A phenylalanine flanked by leucine and isoleucine side chains, where a helix lies against a strand, marks this site on TsaE, a bacterial protein involved in tRNA threonylcarbamoyladenosine biosynthesis. All structures and effects on binding described here are inferred by computation, not observed.

Target sequence: MNFLIPESIANQLEITSSSAEETFAFGKSLSQTLSLGDVVCLHGDLGAGKTVCIKGVCAGLGVSEHVTSPTFTLINEYRGALPVYHFDFYRIADEHEVFELGLPEYLNGDGICLIEWPDRISPLLPGKRIEIRIAWDDSFDPSTRLITIYRTQ

Starting binder, a 66-residue miniprotein: RSRSRSRSRTRKVTARIRDRDGDELPVLIFEFTSSDSDGESSEEEYMEALEEFLYLALLVFLRLAR

Folding the sequences together gives this model.
């Protein structure tokens, strides 16, 4: 018996966003697909929209706290429908700086992890995660962003 | 000053799903037409409709990516 395995498997989703409000809406919609233990990694240059997206995710999860990037504190904890752990590793040189702070316990824990600048701690990231890249579109409008989402594993 | 006829605008958001070779699967297109005379109510309607579209696009993607 022969069976045909489908050739194409979806690898990534690309969304255009023309405003901070639309990037926020993407985050809010994404939040409705998240479950306990999900790890979301946000990539993009400074000002690309990572924190705006995270504010959207937090809003969709019912977080009422003020959401800001924890650039100096490294970790902010919010409480919504699920625990939310918001990380910003912009100023981290390597993963050893955060290992002793209990990062693995958060990543394997009972909440949603939202990570800005995840490349700074690449060896500590779980194999299964959601990757989001927010970049300026090469098109004509500087307010436009290309949001790319894909899953690892 | 008078607004005798509202101007309409159409906003478009695309959701593109690509396979491992970079080839595009069928694209999802969201279009929403509104009038300037609708004000804040039109913006709320747009954002609600956009959120529904994005959620659907995410659900479709996540099922195909498994």
């Amino acid at each position: 018996m022969n069976f045909l395995i489908p050739e194409s498997i979806a690898n990534q989703l690309e969304i255009t966003s023309s405003s901070a409000e639309e990037t926020f809406a993407f985050g809010k919609s994404l939040s409705q697909t998240l479950s306990l233990g999900d790890v979301v990694c946000l990539h993009g240059d400074l000002g690309a929209g990572k924190t705006v997206c995270i504010k959207g995710v937090c809003a969709g999860l019912g977080v009422s706290e003020h959401v800001t990037s924890p650039t100096f504190t490294l970790i902010n904890e919010y409480r919504g429908a699920l625990p939310v752990y918001h990380f910003d590793f912009y100023r981290i040189a390597d993963e050893h700086e955060v290992f002793e702070l209990g990062l693995p316990e958060y990543l394997n824990g009972d909440g949603i992890c939202l990570i800005e600048w995840p490349d700074r701690i690449s060896p500590l990231l779980p194999g299964k995660r959601i990757e989001i890249r927010i970049a300026w579109d090469d098109s004509f409008d500087p307010s436009t962003r290309l949001i790319t989402i894909y899953r690892t594993q | 000053r008078s607004r005798s006829r509202s101007r309409s605008r159409t906003r478009k958001v695309t959701a593109r799903i690509r396979d491992r070779d970079g080839d595009e699967l069928p694209v999802l297109i969201f279009e929403f037409t509104s009038s300037d005379s609708d004000g804040e109510s039109s913006e709320e309607e747009y954002m609600e409709a956009l959120e529904e579209f994005l959620y659907l696009a995410l659900l479709v993607f996540l099922r195909l990516a498994r």

In the starting model, a binder strand pairs with the target's Gln12 to Thr16, while a binder helix lies across the patch around that phenylalanine, Phe26. Each round alters the reference, the best design so far. Substitutions are always in the binder, and the residues they touch belong to the target.

Round 1 tries p.Glu51Arg + p.Leu58Gln. Glu51 touches Ala25 and forms a salt bridge with Lys28; Leu58 nestles among Leu13, Phe26, Ser29, Leu30 and Ile149. The predicted loss is large. Arg51 keeps only a backbone hydrogen bond to Ser29, and Gln58 trades several nonpolar contacts for hydrogen bonds to the target backbone. Losing the charge pair, the packing, or both could be responsible.

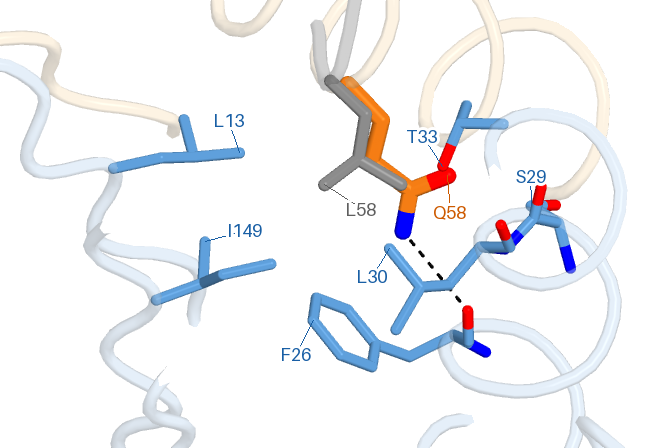
Substitution p.Leu58Gln beside target Leu13, Phe26 and Leu30, with the old side chain gray, the new one orange and target residues blue. Here and below, any dashes link polar atoms that lie close in one sampled model; the text goes by what most predictions agree on, which may be fewer bonds.

Round 2 combines p.Tyr55Phe + p.Leu58Gln. Tyr55 rests on Gln32 and Thr33, and Leu58 sits against Phe26 and its neighbors. The predicted effect is positive, and this design becomes the reference. Phe55 keeps both contacts, suggesting that the hydroxyl is dispensable. Gln58 touches Leu13 and Leu30 and hydrogen-bonds to Ser29. Since glutamine can be accommodated, suspicion for round 1 shifts toward Arg51.

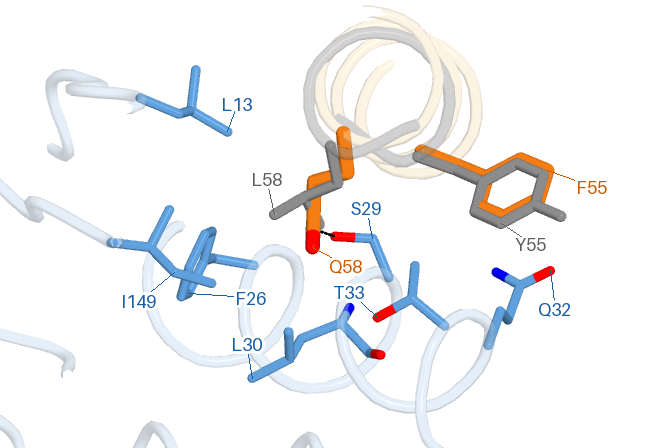
Substitutions p.Tyr55Phe + p.Leu58Gln with target Phe26, Ser29, Gln32 and Thr33.

Round 3 brings p.Ser4Trp + p.Arg18Phe + p.Ala65Ser. Ser4 has no stable contact, Arg18 hydrogen-bonds to Asn11 and Gln12, and Ala65 grazes Asn11. A predicted loss follows. Trp4 finds no partner, Phe18 preserves strand pairing and touches Glu14, and Ser65 reaches Ser8 and Ala10. The binder's Phe61 loses Ile149, which may outweigh those additions.

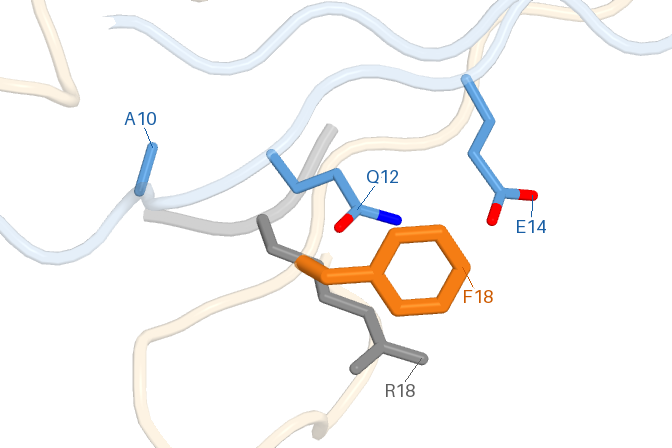
Substitution p.Arg18Phe with target Ala10, Gln12 and Glu14.

In round 4, p.Val13Ile + p.Arg20Ile replaces two residues with only glancing contacts: Val13 with Thr16 and Glu22, and Arg20 with Ala10 and Asn11. The predicted effect is strongly negative. Ile13 remains peripheral and Ile20 gains a backbone bond to Ile9, but the binder's Thr14 loses its hydrogen bonds to Thr16. The strand pairing seems to fray at that end.

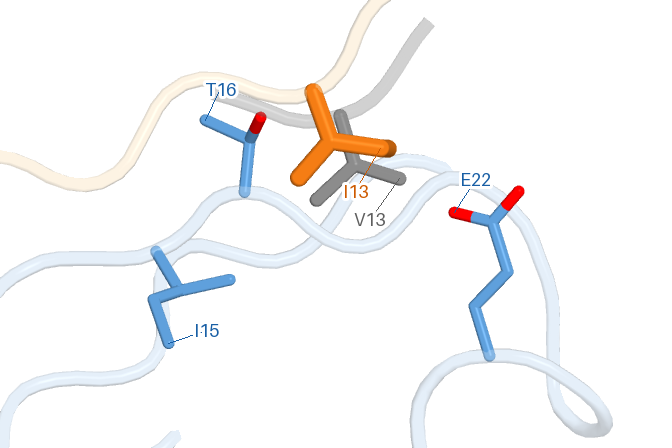
Substitution p.Val13Ile with target Ile15, Thr16 and Glu22.

Round 5 tests p.Ser37Lys + p.Phe61Tyr. Ser37 makes no lasting contact, whereas Phe61 lies against Asn11, Gln12, Leu13 and Ile149. The result is a predicted loss. Lys37 stays clear of the target. Tyr61 hydrogen-bonds to the backbone of Asn11 and Arg151 but leaves Ile149, so satisfying the hydroxyl may draw the ring away from useful packing.

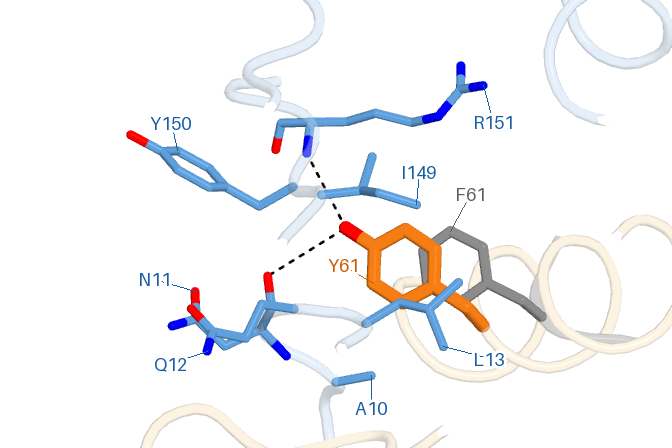
Substitution p.Phe61Tyr with target Asn11, Leu13, Ile149 and Arg151.

Round 6 introduces p.Ala15His + p.Leu50Tyr + p.Leu62Trp. Ala15 skims Leu13, Glu14 and Ile15; Leu50 meets Glu22 and Ala25; Leu62 meets Thr33 and Arg151. The predicted loss is severe, and the binder cannot be placed reliably. Three larger side chains might crowd the interface, but there are no dependable contacts to check this against.

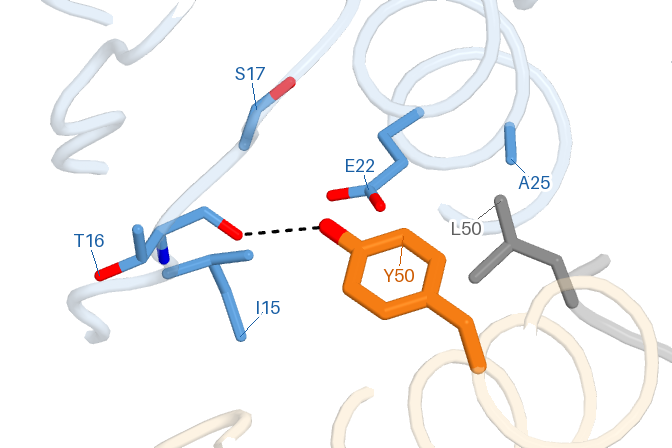
Substitution p.Leu50Tyr with target Ile15, Glu22 and Ala25.

Round 7 pairs p.Ala15Lys + p.Phe55Ala, at the light contact with the target strand and the ring over Gln32 and Thr33. Here the predicted effect is strongly negative. Lys15 gains hydrogen bonds to Thr16 and Ser18 and a salt bridge with Glu22, while Ala55 hardly reaches the target. The binder shifts, breaking the backbone bonds from its Thr14 and Arg16. The new polar contacts apparently cannot repay the lost pairing and packing.

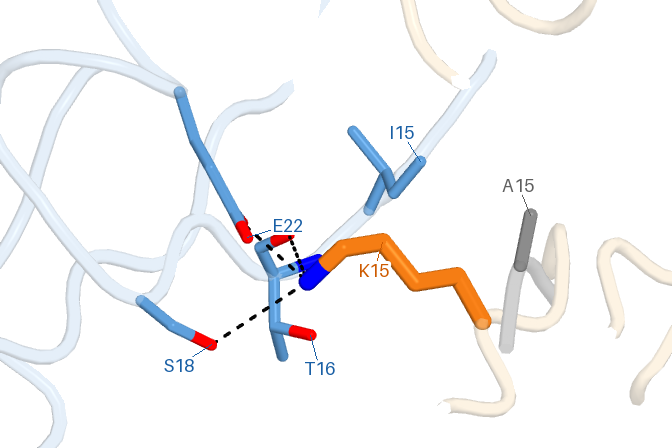
Substitution p.Ala15Lys with target Thr16, Ser18 and Glu22, the old binder overlaid on the new pose.

Round 8 applies p.Asp19Leu + p.Phe61Asn + p.Ala65Tyr. Asp19 brushes Ala10 and Asn11, Ala65 brushes Asn11, and Phe61 spans Asn11 to Leu13 and Ile149. A large predicted loss results, with a shifted pose. Leu19 stays marginal, Tyr65 has no settled contact, and Asn61 retains only Leu13. A small amide probably cannot cover the surface that the ring did.

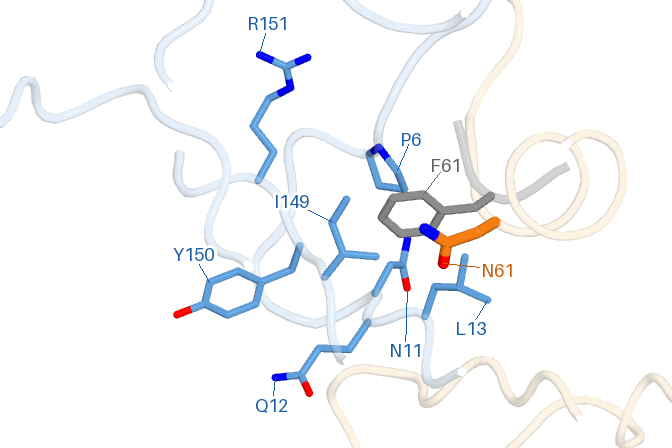
Substitution p.Phe61Asn with target Gln12, Leu13 and Ile149.

Round 9 is p.Asp19Tyr + p.Glu51Arg + p.Phe55Met. Asp19 lies lightly by Ala10 and Asn11, Glu51 pairs with Lys28, and Phe55 covers Gln32 and Thr33. The predicted effect is markedly negative. Tyr19 gains contacts from Ser8 to Ala10, and Met55 exchanges Thr33 for Ser29. Arg51 puts a positive charge beside Lys28, turning attraction into likely repulsion, a reading consistent with round 1.

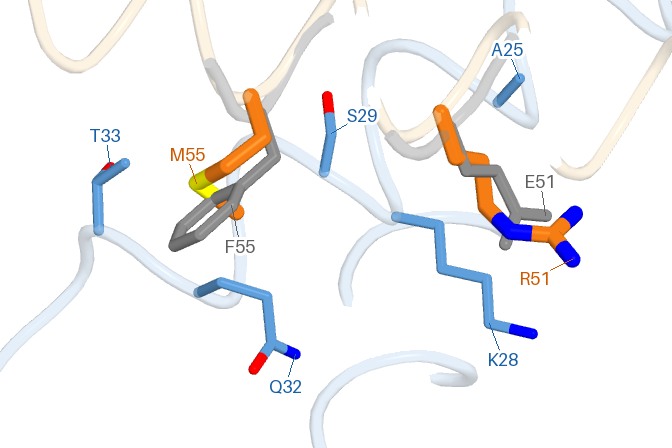
Substitutions p.Glu51Arg + p.Phe55Met with target Lys28, Gln32 and Thr33.

In round 10, p.Arg20Tyr + p.Glu51Met + p.Phe55Ile alters the faint contact with Ala10 and Asn11, the salt bridge to Lys28 and the ring on Gln32 and Thr33. The predicted loss is large, and no trustworthy pose emerges. Methionine cannot form the salt bridge and isoleucine lacks a flat face; either might contribute.

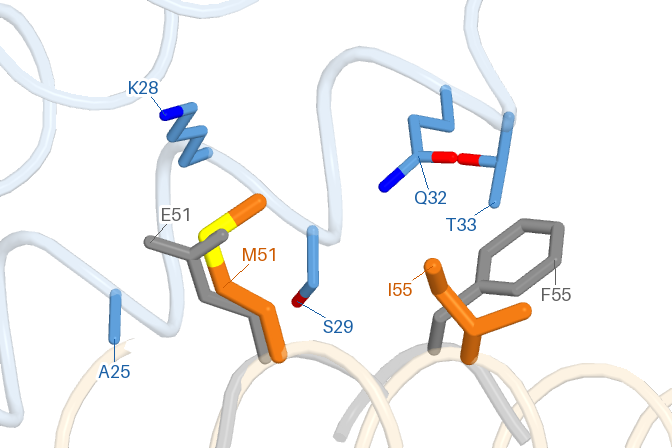
Substitutions p.Glu51Met + p.Phe55Ile with target Lys28, Gln32 and Thr33, the variant overlaid on the earlier pose.

Round 11 makes p.Arg16Lys + p.Asp21Leu + p.Leu62Tyr. Arg16 pairs with the backbone of Glu14, Asp21 just reaches Ala10, and Leu62 touches Thr33 and Arg151. The predicted effect is sharply negative. Lys16 keeps the pairing and adds a salt bridge with Glu14, Leu21 has no regular partner, and Tyr62 loses Thr33. A bulky ring may fit poorly at 62, though these modest contact changes do not explain so large a drop.

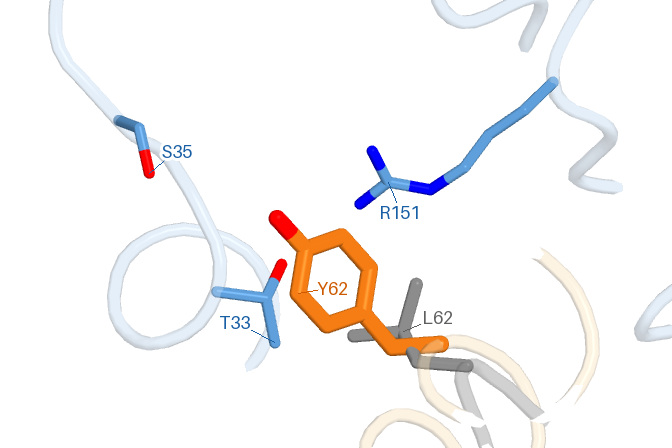
Substitution p.Leu62Tyr with target Thr33, Ser35 and Arg151.

Round 12 tries p.Ala15Pro + p.Phe55Lys + p.Phe61Lys. Ala15 borders the target strand, Phe55 lies on Gln32 and Thr33, and Phe61 lies on the patch around Leu13 and Ile149. This brings a large predicted loss and no dependable placement. Proline may distort the binder strand, and the lysines put charges where aromatic rings had packed.

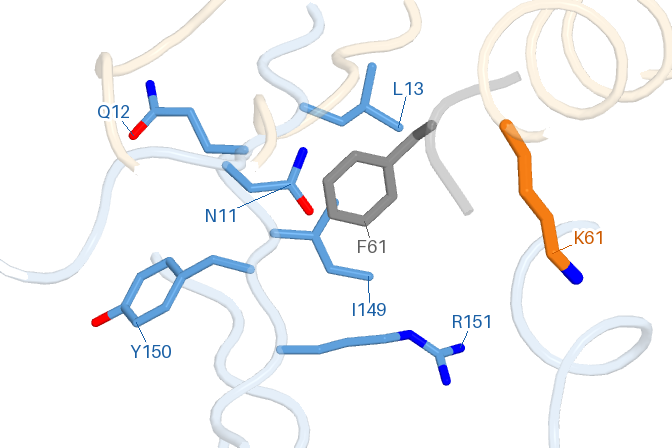
Substitution p.Phe61Lys with target Leu13, Ile149 and Arg151, the variant overlaid on the earlier pose.

Round 13 combines p.Thr33Ile + p.Met47Arg + p.Gln58Leu. The binder's own Thr33 has no stable contact, Met47 touches Glu21, and Gln58 meets Leu13, Ser29 and Leu30. There is a predicted gain, and all three substitutions enter the reference. Ile33 stays off the interface, Arg47 forms a salt bridge with Glu21, and the restored Leu58 regains Phe26 and Ile149. Charge pairing and fuller nonpolar packing are both plausible causes.

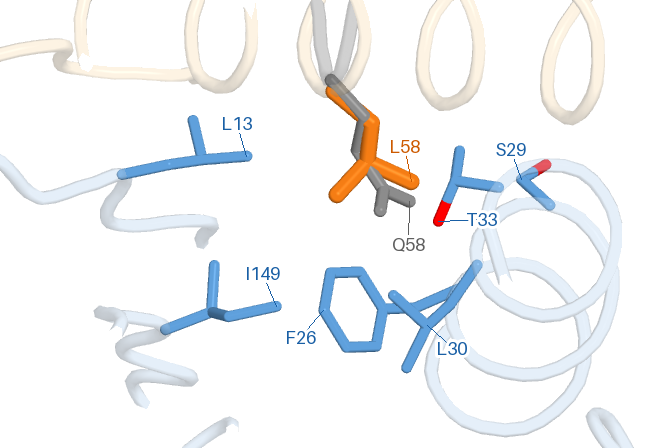
Substitution p.Gln58Leu with target Leu13, Phe26, Leu30 and Ile149.

Round 14 tests p.Leu58Ile + p.Leu64Asn. Leu58 fills the patch around Phe26, while Leu64 only grazes Asn11. The predicted effect is negative. Asn64 remains peripheral; Ile58 keeps Phe26, Ser29 and Leu30 and adds Thr33, but loses Leu13 and Ile149. Branching nearer the backbone probably limits its reach, so shape seems to matter as well as hydrophobicity.

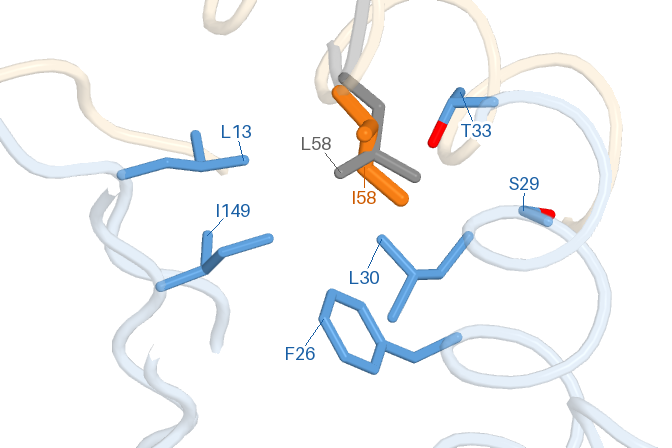
Substitution p.Leu58Ile with target Leu13, Phe26, Thr33 and Ile149.

Round 15 uses p.Ser42Glu + p.Phe61Tyr. Ser42 has no consistent partner, and Phe61 now touches Tyr150 as well as Asn11, Gln12, Leu13 and Ile149. The outcome is a predicted loss. Glu42 makes no lasting contact. Tyr61 bonds to the Arg151 backbone and again gives up Ile149, while the binder's Leu58 loses Phe26, suggesting that the disturbance spreads along the helix.

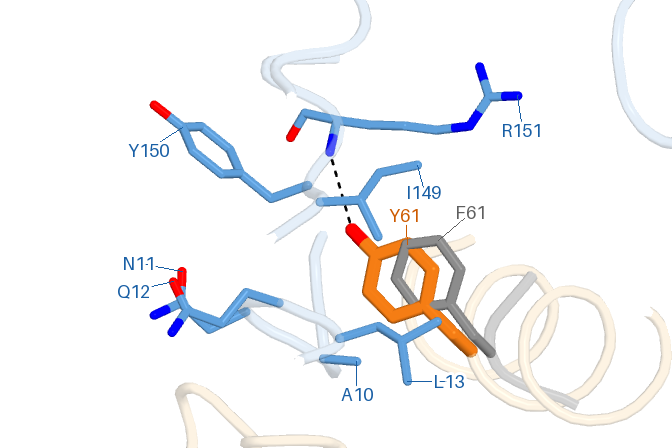
Substitution p.Phe61Tyr with target Ile149, Tyr150 and Arg151.

Round 16 joins p.Phe61Tyr + p.Ala65Ser. Phe61 holds those same contacts, and Ala65 lightly touches Asn11 and Arg151. The predicted effect is negative. Ser65 merely skims Ser8 and Ala10, and Tyr61 bonds to the backbone of Asn11 and Arg151 while leaving Ile149. The same trade with three different accompanying substitutions implicates the hydroxyl, although it is never tested alone.

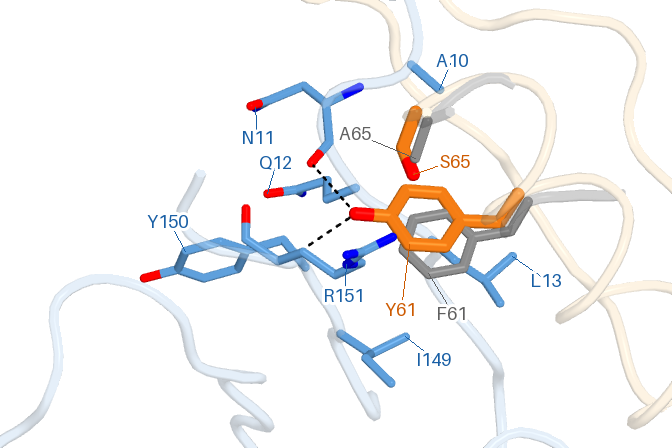
Substitutions p.Phe61Tyr + p.Ala65Ser with target Ala10, Asn11, Ile149 and Arg151.

The best design overall is that of round 13, carrying p.Thr33Ile + p.Met47Arg + p.Tyr55Phe relative to the start. Its predicted gain over the starting binder is large, and its interface is modelled with confidence.

Final binder: RSRSRSRSRTRKVTARIRDRDGDELPVLIFEFISSDSDGESSEEEYREALEEFLFLALLVFLRLAR

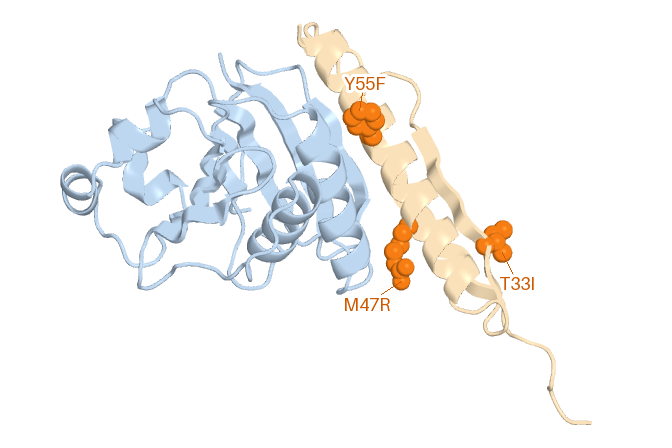
The final complex, with the target pale blue, the binder pale orange and side chains that differ from the start as orange spheres.

For this target, the predictions favor a binder strand whose positions 14, 16 and 18 pair with the target's Thr16, Glu14 and Gln12, with a small residue at 15. Beside it, they favor a helix with leucines at 50, 54, 58 and 62, those at 54 and 58 covering target Phe26. Glutamine is tolerated at 58, but leucine packs more fully. Phenylalanine suits 55, over target Gln32 and Thr33, and 61, against target Leu13 and Ile149. At the edge, the favored charges are complementary: binder Arg47 for target Glu21, and binder Glu51 for target Lys28.

The predictions argue against a positive charge at 51, polar groups at 61, removing the ring at 55, large aromatics at 50 or 62, and anything that loosens the strand pairing. Because substitutions always come in groups, these preferences are inferences, firmest where a pattern recurs, as at 51 and 61.